# Designing an antibody Fv against Arabidopsis HUA2

The starting design is an antibody Fv with no reliably predicted position on its target, ENHANCER OF AG-4 protein 2 (HUA2) from Arabidopsis thaliana. All structures and effects on binding here are computed predictions, not measurements.

Target sequence: EAAISRDAFEGMLETLSRTRESIGRATRLAIDCAKYGLASEVVELLIRKLESESHFHRKVDLFFLVDSITQHSHSQKGIAGASYVPTVQAALPRLLGAAAPPGTGASDNRRKCLKVLKLWLERKVFPESLLRRYIDDIRASG

Starting design: VH: QVQLVESGGGLVKPGGSLRLSCAASGFTFSDYYMSWIRQAPGKGLEWVSYISSSGSTIYYADSVKGRFTISRDNAKSSLYLQMNSLRAEDTAVYYCARESLTDEYAPWSGYFDYWGQGTLVTVSS VL: DIQMTQSPSSLSASVGDRVTITCQASQDISNYLNWYQQKPGKAPKLLIYDASNLKTGVPSRFSGSGSGTDFTFTISGLQPEDIATYYCQQYDNLPLTFGGGTKVEIK

Predicted complex (target, then binder):
């Protein structure tokens, strides 16, 4: 059951696109994985997919999935909220480092990730001082 | 120019059925989520349903779930609302509305930037 | 469901007055809030999206602010053509919900 849910999520990531339908399906699978205690495994998989991805637009797709999982879990009570919010928070340096790298090829990535971070700040998803530090880091790396 | 034109409203008895249509022009209809939003006479706005650009994701307000069916025909740039088992409280002007977003996910978007002029549905005996 | 409480339900003001409308959400919706204007007999029109962003072509006298649960919509110098009902609308969670509306009239 847990291995089947993890494998289903991993397979979904291979075909992930930046559509509301694709991100929605992947988000629902991630929420199901949390029911089996797999939130850390899901976030680690997302980190590795982001780190290994060579196409900048695909990095945005994956980071928007991180946003979808995070915001969905933040708005929900129960297992998903308790699992994903602290887990994503702990992983933010690696997630942002992979999704919004320095350099001229990733300027759009940095802009989109900054918009997501500002949204998380407004939504109080993570501590304000932490989010402001990540925002500053991305601005400085460009 | 973006244009949304609703039709199909009318007078119907409780328990009856109506089918609303919305003809879209001036934009690539198949790129956009669409909604039906209604307004009872002298009352505020109530969201009824939306449908994703491909038609694969659909949501309904609890007040209409099981009685109304939203659908779209992207080849005809048309949105539909099949309304069954109509009740007096379904009396309203029904608006067709375009969500600002295309099918593309963006965390910071989600607003209705264009609305039709509405079509009146009256449910009374 | 997220309830949107709008106040006042109606107001009368003079041309040139500053008009303020508030909208309160029953839970934190971040900045996922829009403002619409509906003139008598017409369909609603988007004025402000994401709490504070003015839609292109909307006069600068309209503004919005707030985040979380408390939001404010302001008309800085009321004009005769601003007679309308104004609605806030959240899109943080389904179902999408609107405030009850604020009817603005000229004295």

Numbering is sequential along each chain. Binder residues are marked VH or VL, and all others belong to the target. The starting design is the first running best.

1. Does predicted binding go down after VH Thr57Trp and VL Ser30Asp, at positions with no dependable contacts yet? No, it rises greatly, and this candidate becomes the running best. The Fv now takes a defined pose, with VH Trp57 against target Arg123 and VL Asp30 in a salt bridge with Arg111. A broad ring suits arginine's flat face and an acid complements its charge, so either replacement, or both, may be responsible.

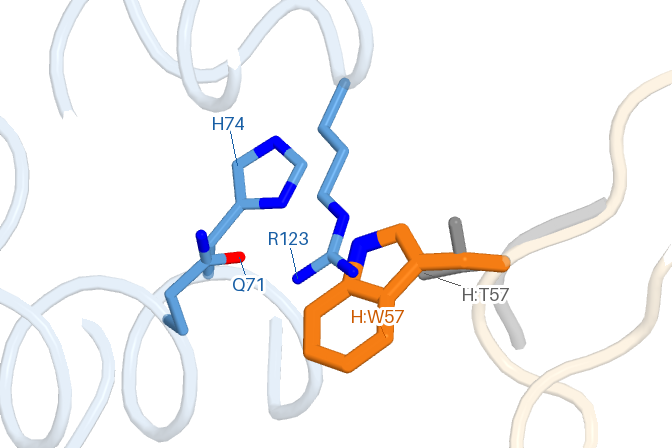
VH Thr57Trp is shown near target Gln71, His74 and Arg123, with the old side chain gray, the new one orange and target residues blue. Here and below, any dashes link polar atoms that lie close in one sampled model; the text counts only contacts that most of the models share.

2. VH Trp57 rests on Arg123, and VL Leu94 on Glu122. What is the predicted outcome of VH Trp57Tyr with VL Leu94Arg? There is no meaningful shift, and the running best stands. VH Tyr57 keeps the Arg123 contact and hydrogen-bonds to His74, while VL Arg94 forms a salt bridge with Glu122 but lies near the positive Arg123. VH Tyr105 and VH Trp108 lose some packing, so gains and losses may cancel.

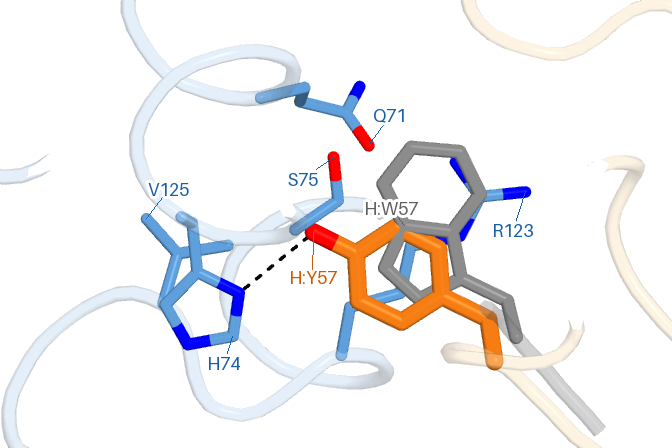
VH Trp57Tyr is shown with target His74, Ser75 and Arg123.

3. VH Trp57 lies against Arg123, VH Ala106 grazes Arg20 and Phe64, and VL Asp30 pairs with Arg111. Is predicted binding lower or higher after VH Trp57Asp, VH Ala106Asn and VL Asp30Ser? It is lower, so the candidate is dropped. In a different pose, VH Asp57 hydrogen-bonds to the Arg20 backbone, VH Asn106 to Asp67 and VL Ser30 to Gln76. These bonds apparently do not make up for the lost ring packing and salt bridge.

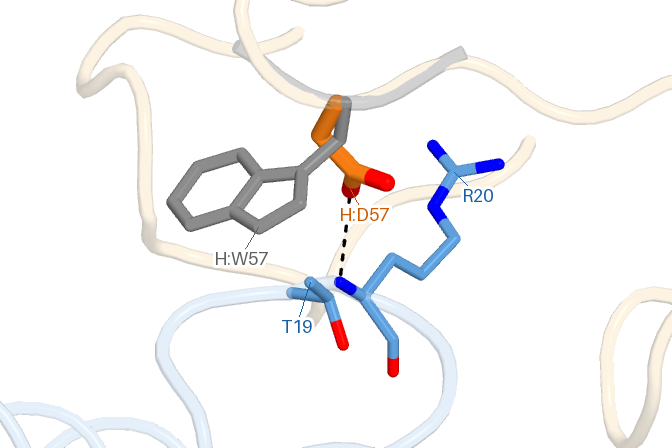
VH Trp57Asp is shown with target Thr19 and Arg20, the old binder overlaid on the new pose.

4. VH Leu101 leans on Arg20. Is it true that VH Leu101Asp would leave predicted binding unaffected? No, it drops, and the leucine stays. VH Asp101 hardly reaches Arg20 and forms no salt bridge with it. VH Tyr105 also loses its packing there, and VH Tyr33 its hydrogen bond to Arg123. This lone replacement suggests that nonpolar bulk serves better here than a short acid, even beside an arginine.

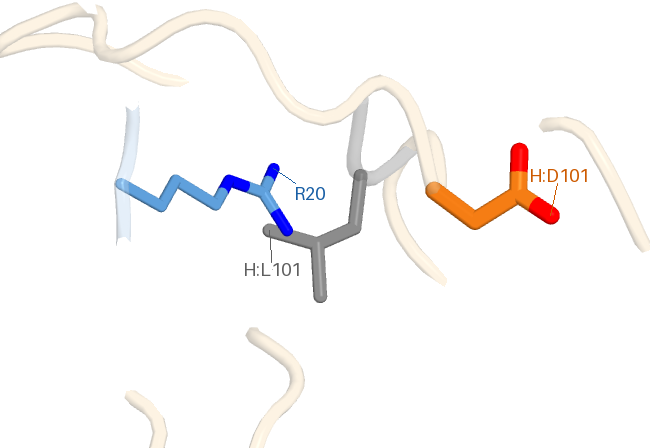
VH Leu101Asp is shown beside target Arg20.

5. Suppose the budget covers only predicted improvements. Does VH Trp57Thr with VH Ala106Ser and VL Asp30Ser qualify, where the old residues respectively rest on Arg123, brush Arg20 and Phe64, and pair with Arg111? It does not: predicted binding falls steeply, and the running best stands. No dependable pose remains. This is the starting design plus VH Ser106, which apparently cannot stand in for the tryptophan and aspartate.

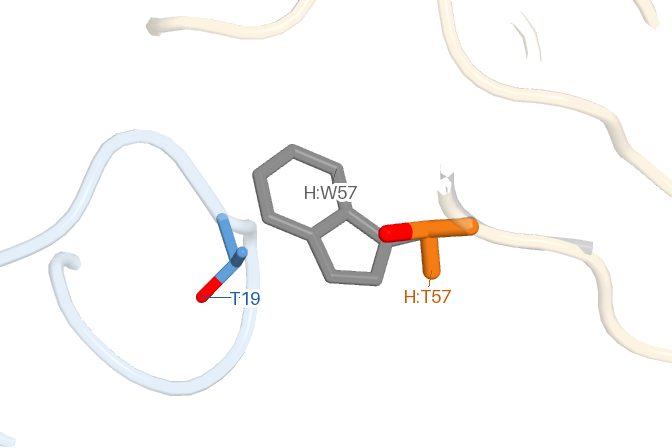
VH Trp57Thr is shown with target Thr19, the old binder overlaid on the new pose.

6. Starting from those same contacts, does predicted binding go down after VH Trp57Thr, VH Ala106Asn and VL Asp30Ser? Yes, by a large margin, and the candidate is set aside. The Fv again has no settled position. Reverting VH 57 and VL 30 together seems to remove its footing, whether VH 106 is serine or asparagine.

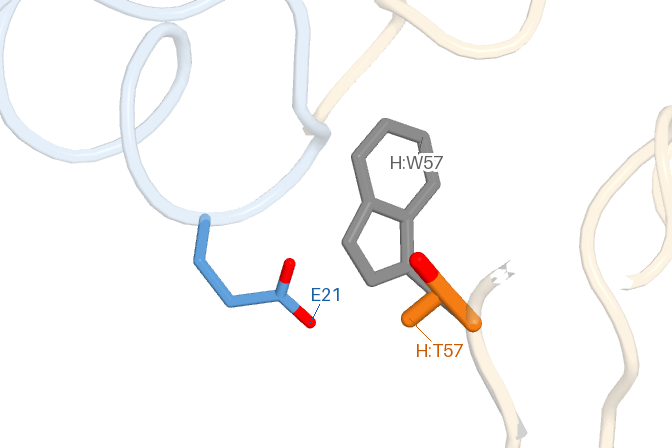
VH Trp57Thr is shown with target Glu21, the old binder overlaid on the new pose.

7. VH Trp57 contacts Arg123, VH Ala106 skims Arg20 and Phe64, and VL Leu94 touches Glu122. What is the predicted outcome of VH Trp57Tyr, VH Ala106Asn and VL Leu94Arg? It is an improvement, giving a new running best. VH Tyr57 hydrogen-bonds to His74 and nestles against Ser75 and Arg123. VL Arg94 pairs with Glu122, and VH Tyr50 gains hydrogen bonds to Glu122 and Arg123. Only VH Asn106 separates this from candidate 2, so it appears to tip the balance, but it has no steady target contact to explain how.

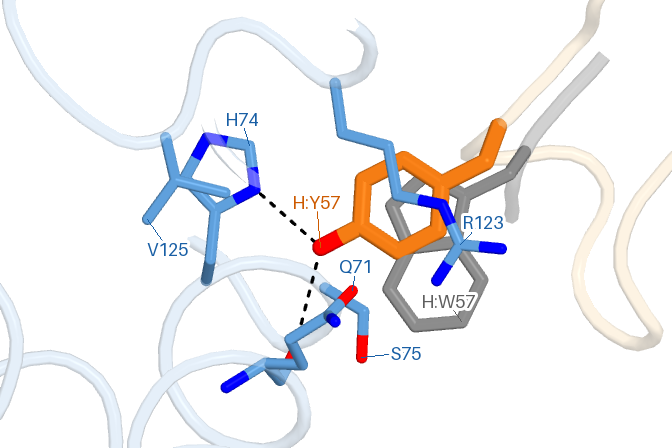
VH Trp57Tyr is shown among target Gln71, His74, Ser75 and Arg123.

8. VH Tyr57 now engages His74, Ser75 and Arg123, VL Asp30 pairs with Arg111 and Lys112, and VL Arg94 with Glu122. Is predicted binding lower or higher after VH Tyr57Thr, VL Asp30Ser and VL Arg94His? It is far lower, and candidate 7 remains the running best. The pose shifts: VH Thr57 keeps only Arg123, VL Ser30 scarcely meets Arg111, and VL His94 hydrogen-bonds to Glu122. Losing the ring and the salt bridges together is the likely cost.

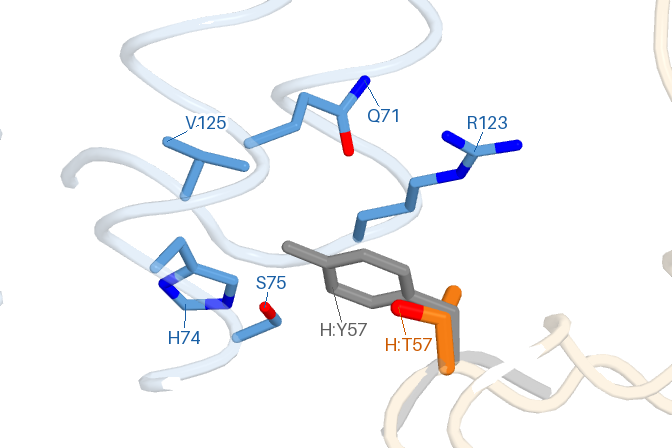
VH Tyr57Thr is shown with target His74, Ser75 and Arg123.

9. VH Ser56 grazes Ser75, VH Tyr57 contacts His74, Ser75 and Arg123, and VL Arg94 pairs with Glu122. Is it true that VH Ser56Tyr, VH Tyr57Asp and VL Arg94Trp would leave predicted binding unaffected? No, it drops sharply, and none is kept. With no reliable pose, new contacts cannot be assigned. A ring at VH 56 seemingly cannot offset losing both its neighbor's ring and the charge at VL 94.

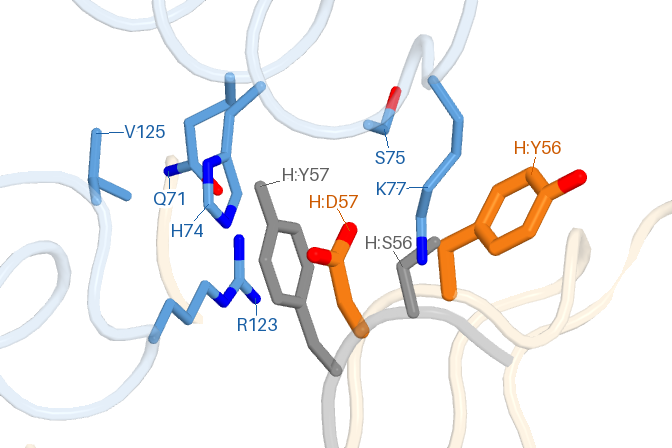
VH Tyr57Asp and VH Ser56Tyr are shown with target His74, Ser75, Lys77 and Arg123.

10. VH Ser56 brushes Ser75, VH Asp103 hydrogen-bonds backbone to backbone with Arg20, and VL Asn93 just reaches Lys115. If only predicted gains are worth making, does VH Ser56Glu with VH Asp103Arg and VL Asn93Tyr qualify? It does not: predicted binding goes down, and the running best holds. VH Glu56 still only brushes Ser75, VH Arg103 keeps the backbone bond, and VL Tyr93 rests on Lys118. VH Tyr57 loses its Ser75 packing, which may contribute, though no single replacement can be blamed.

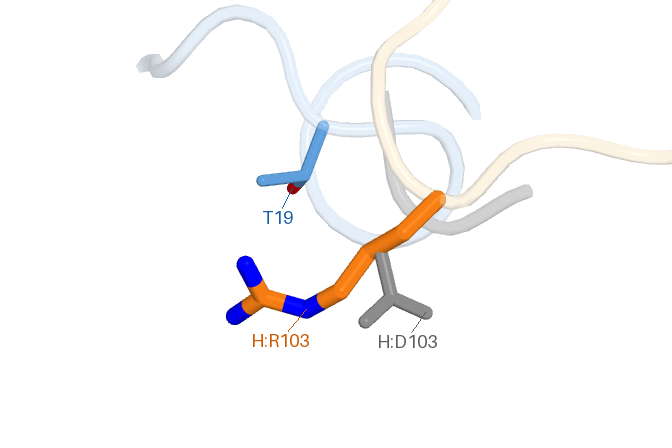
VH Asp103Arg is shown beside target Thr19.

11. VH Tyr57 sits against His74, Ser75 and Arg123, VL Asp30 pairs with Arg111 and Lys112, and VL Arg94 with Glu122. Does predicted binding go down after VH Tyr57Thr, VL Asp30Tyr and VL Arg94Leu? Yes, steeply, and the candidate is discarded. No trustworthy pose emerges. Neither new VL side chain can form a salt bridge, which plausibly compounds the loss of the VH ring.

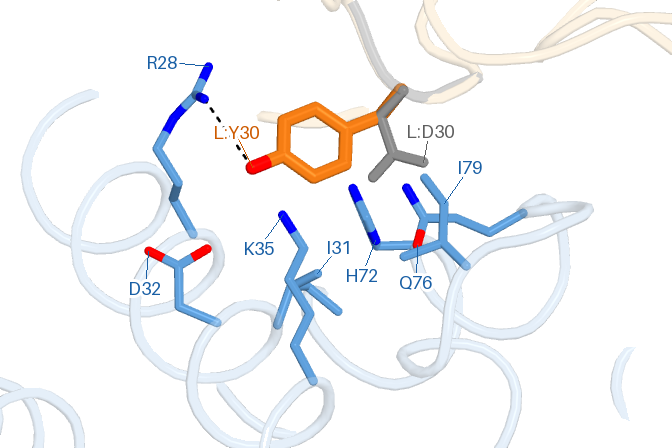
VL Asp30Tyr is shown with target Arg28, Ile31, Asp32 and Gln76, the old binder overlaid on the new pose.

12. VH Ser56 skims Ser75, while VL Asp30 and VL Arg94 hold those same salt bridges. What is the predicted outcome of VH Ser56Glu, VL Asp30Ser and VL Arg94Leu? It is a large reduction, leaving the running best unchanged. The new residues make only glancing contact with Ser75, Arg111 and Glu122, respectively. VH Tyr57 loses its packing against His74 and Ser75, and VH Tyr50 its bond to Glu122, suggesting that the VL salt bridges help seat VH too.

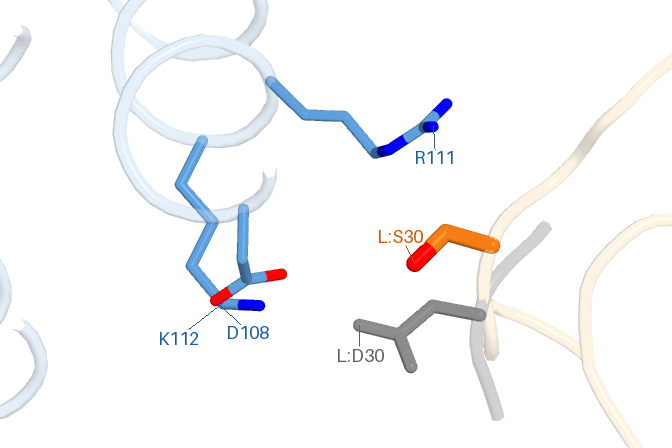
VL Asp30Ser is shown with target Asp108, Arg111 and Lys112.

13. VH Asp103 bonds to the Arg20 backbone, VL Asn93 grazes Lys115, and VL Leu96 has no lasting target contact. Is predicted binding lower or higher after VH Asp103Arg, VL Asn93Asp and VL Leu96Phe? It is higher, and this becomes the running best. VH Arg103 keeps the backbone bond and adds packing against Thr19, VL Asp93 forms a salt bridge with Lys118, and VH Trp108 regains Lys112. VL Phe96 makes no steady contact. The new charge pair is a plausible contributor, although its effect is not isolated.

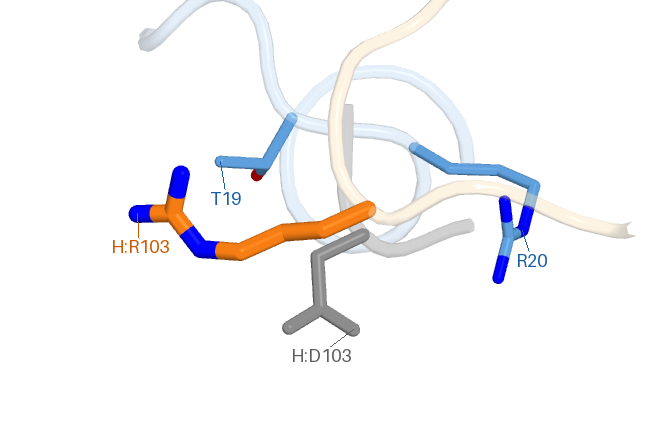
VH Asp103Arg is shown with target Thr19 and Arg20.

14. VH Thr102 hydrogen-bonds to Arg20 through its backbone, while VH Ser35 and VL Phe96 lack steady target contacts. Is it true that VH Ser35His, VH Thr102Val and VL Phe96Leu would leave predicted binding unaffected? No, it dips slightly, and the running best stands. VH Val102 keeps the backbone bond, and the other two positions still do not engage the target. The contacts do not explain the dip.

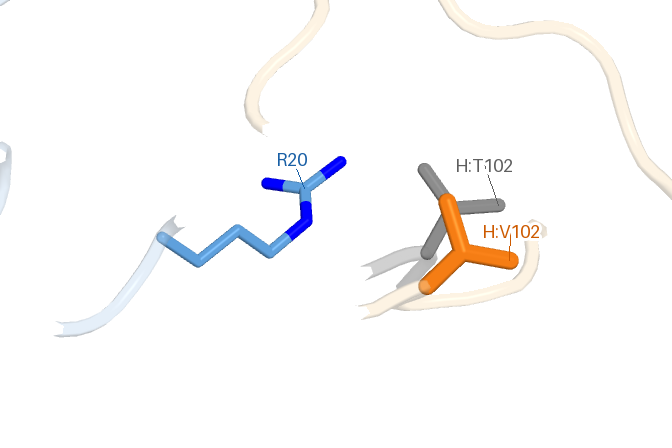
VH Thr102Val is shown beside target Arg20.

Candidate 13 is the overall best, with a confidently modelled interface and far better predicted binding than the start. It carries VH Thr57Tyr, VH Asp103Arg, VH Ala106Asn, VL Ser30Asp, VL Asn93Asp, VL Leu94Arg and VL Leu96Phe.

Final design: VH: QVQLVESGGGLVKPGGSLRLSCAASGFTFSDYYMSWIRQAPGKGLEWVSYISSSGSYIYYADSVKGRFTISRDNAKSSLYLQMNSLRAEDTAVYYCARESLTREYNPWSGYFDYWGQGTLVTVSS VL: DIQMTQSPSSLSASVGDRVTITCQASQDIDNYLNWYQQKPGKAPKLLIYDASNLKTGVPSRFSGSGSGTDFTFTISGLQPEDIATYYCQQYDDRPFTFGGGTKVEIK

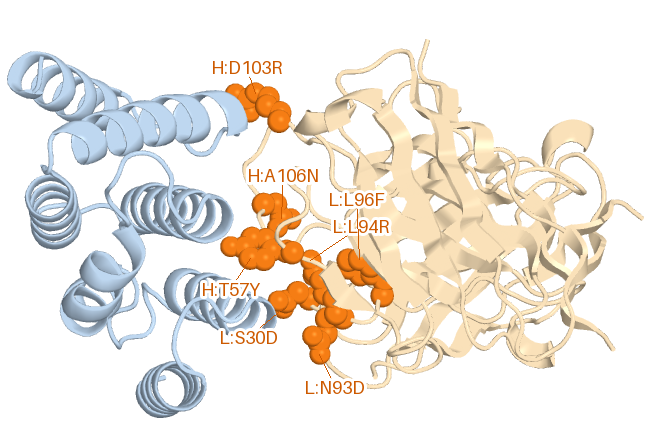
The whole final complex is shown with the target pale blue, the binder pale orange and side chains that differ from the start as orange spheres.

Against this target, the predictions favor complementary charges on VL: aspartates at VL 30, 92 and 93 facing Arg111, Lys115 and Lys118, and arginine at VL 94 facing Glu122. On VH they favor an aromatic ring at position 57 against Arg123, with tyrosine also bonding to His74, and leucine at 101 against Arg20. VH Asn106 appears to help indirectly.

The modelled interface also rests on backbone bonds from VH 102 and 103 to Arg20, and on residues never varied here. These include VH Tyr33, VH Tyr50 and VH Tyr59 around Glu122 and Arg123, VH Glu104 at Arg18, and VH Tyr105 and VH Trp108 against Phe64.

The predictions argue against aspartate at VH 101. They also disfavor combinations that shrink VH 57 to threonine or aspartate or remove the salt bridges at VL 30 and 94, although those costs are seen only with several replacements at once.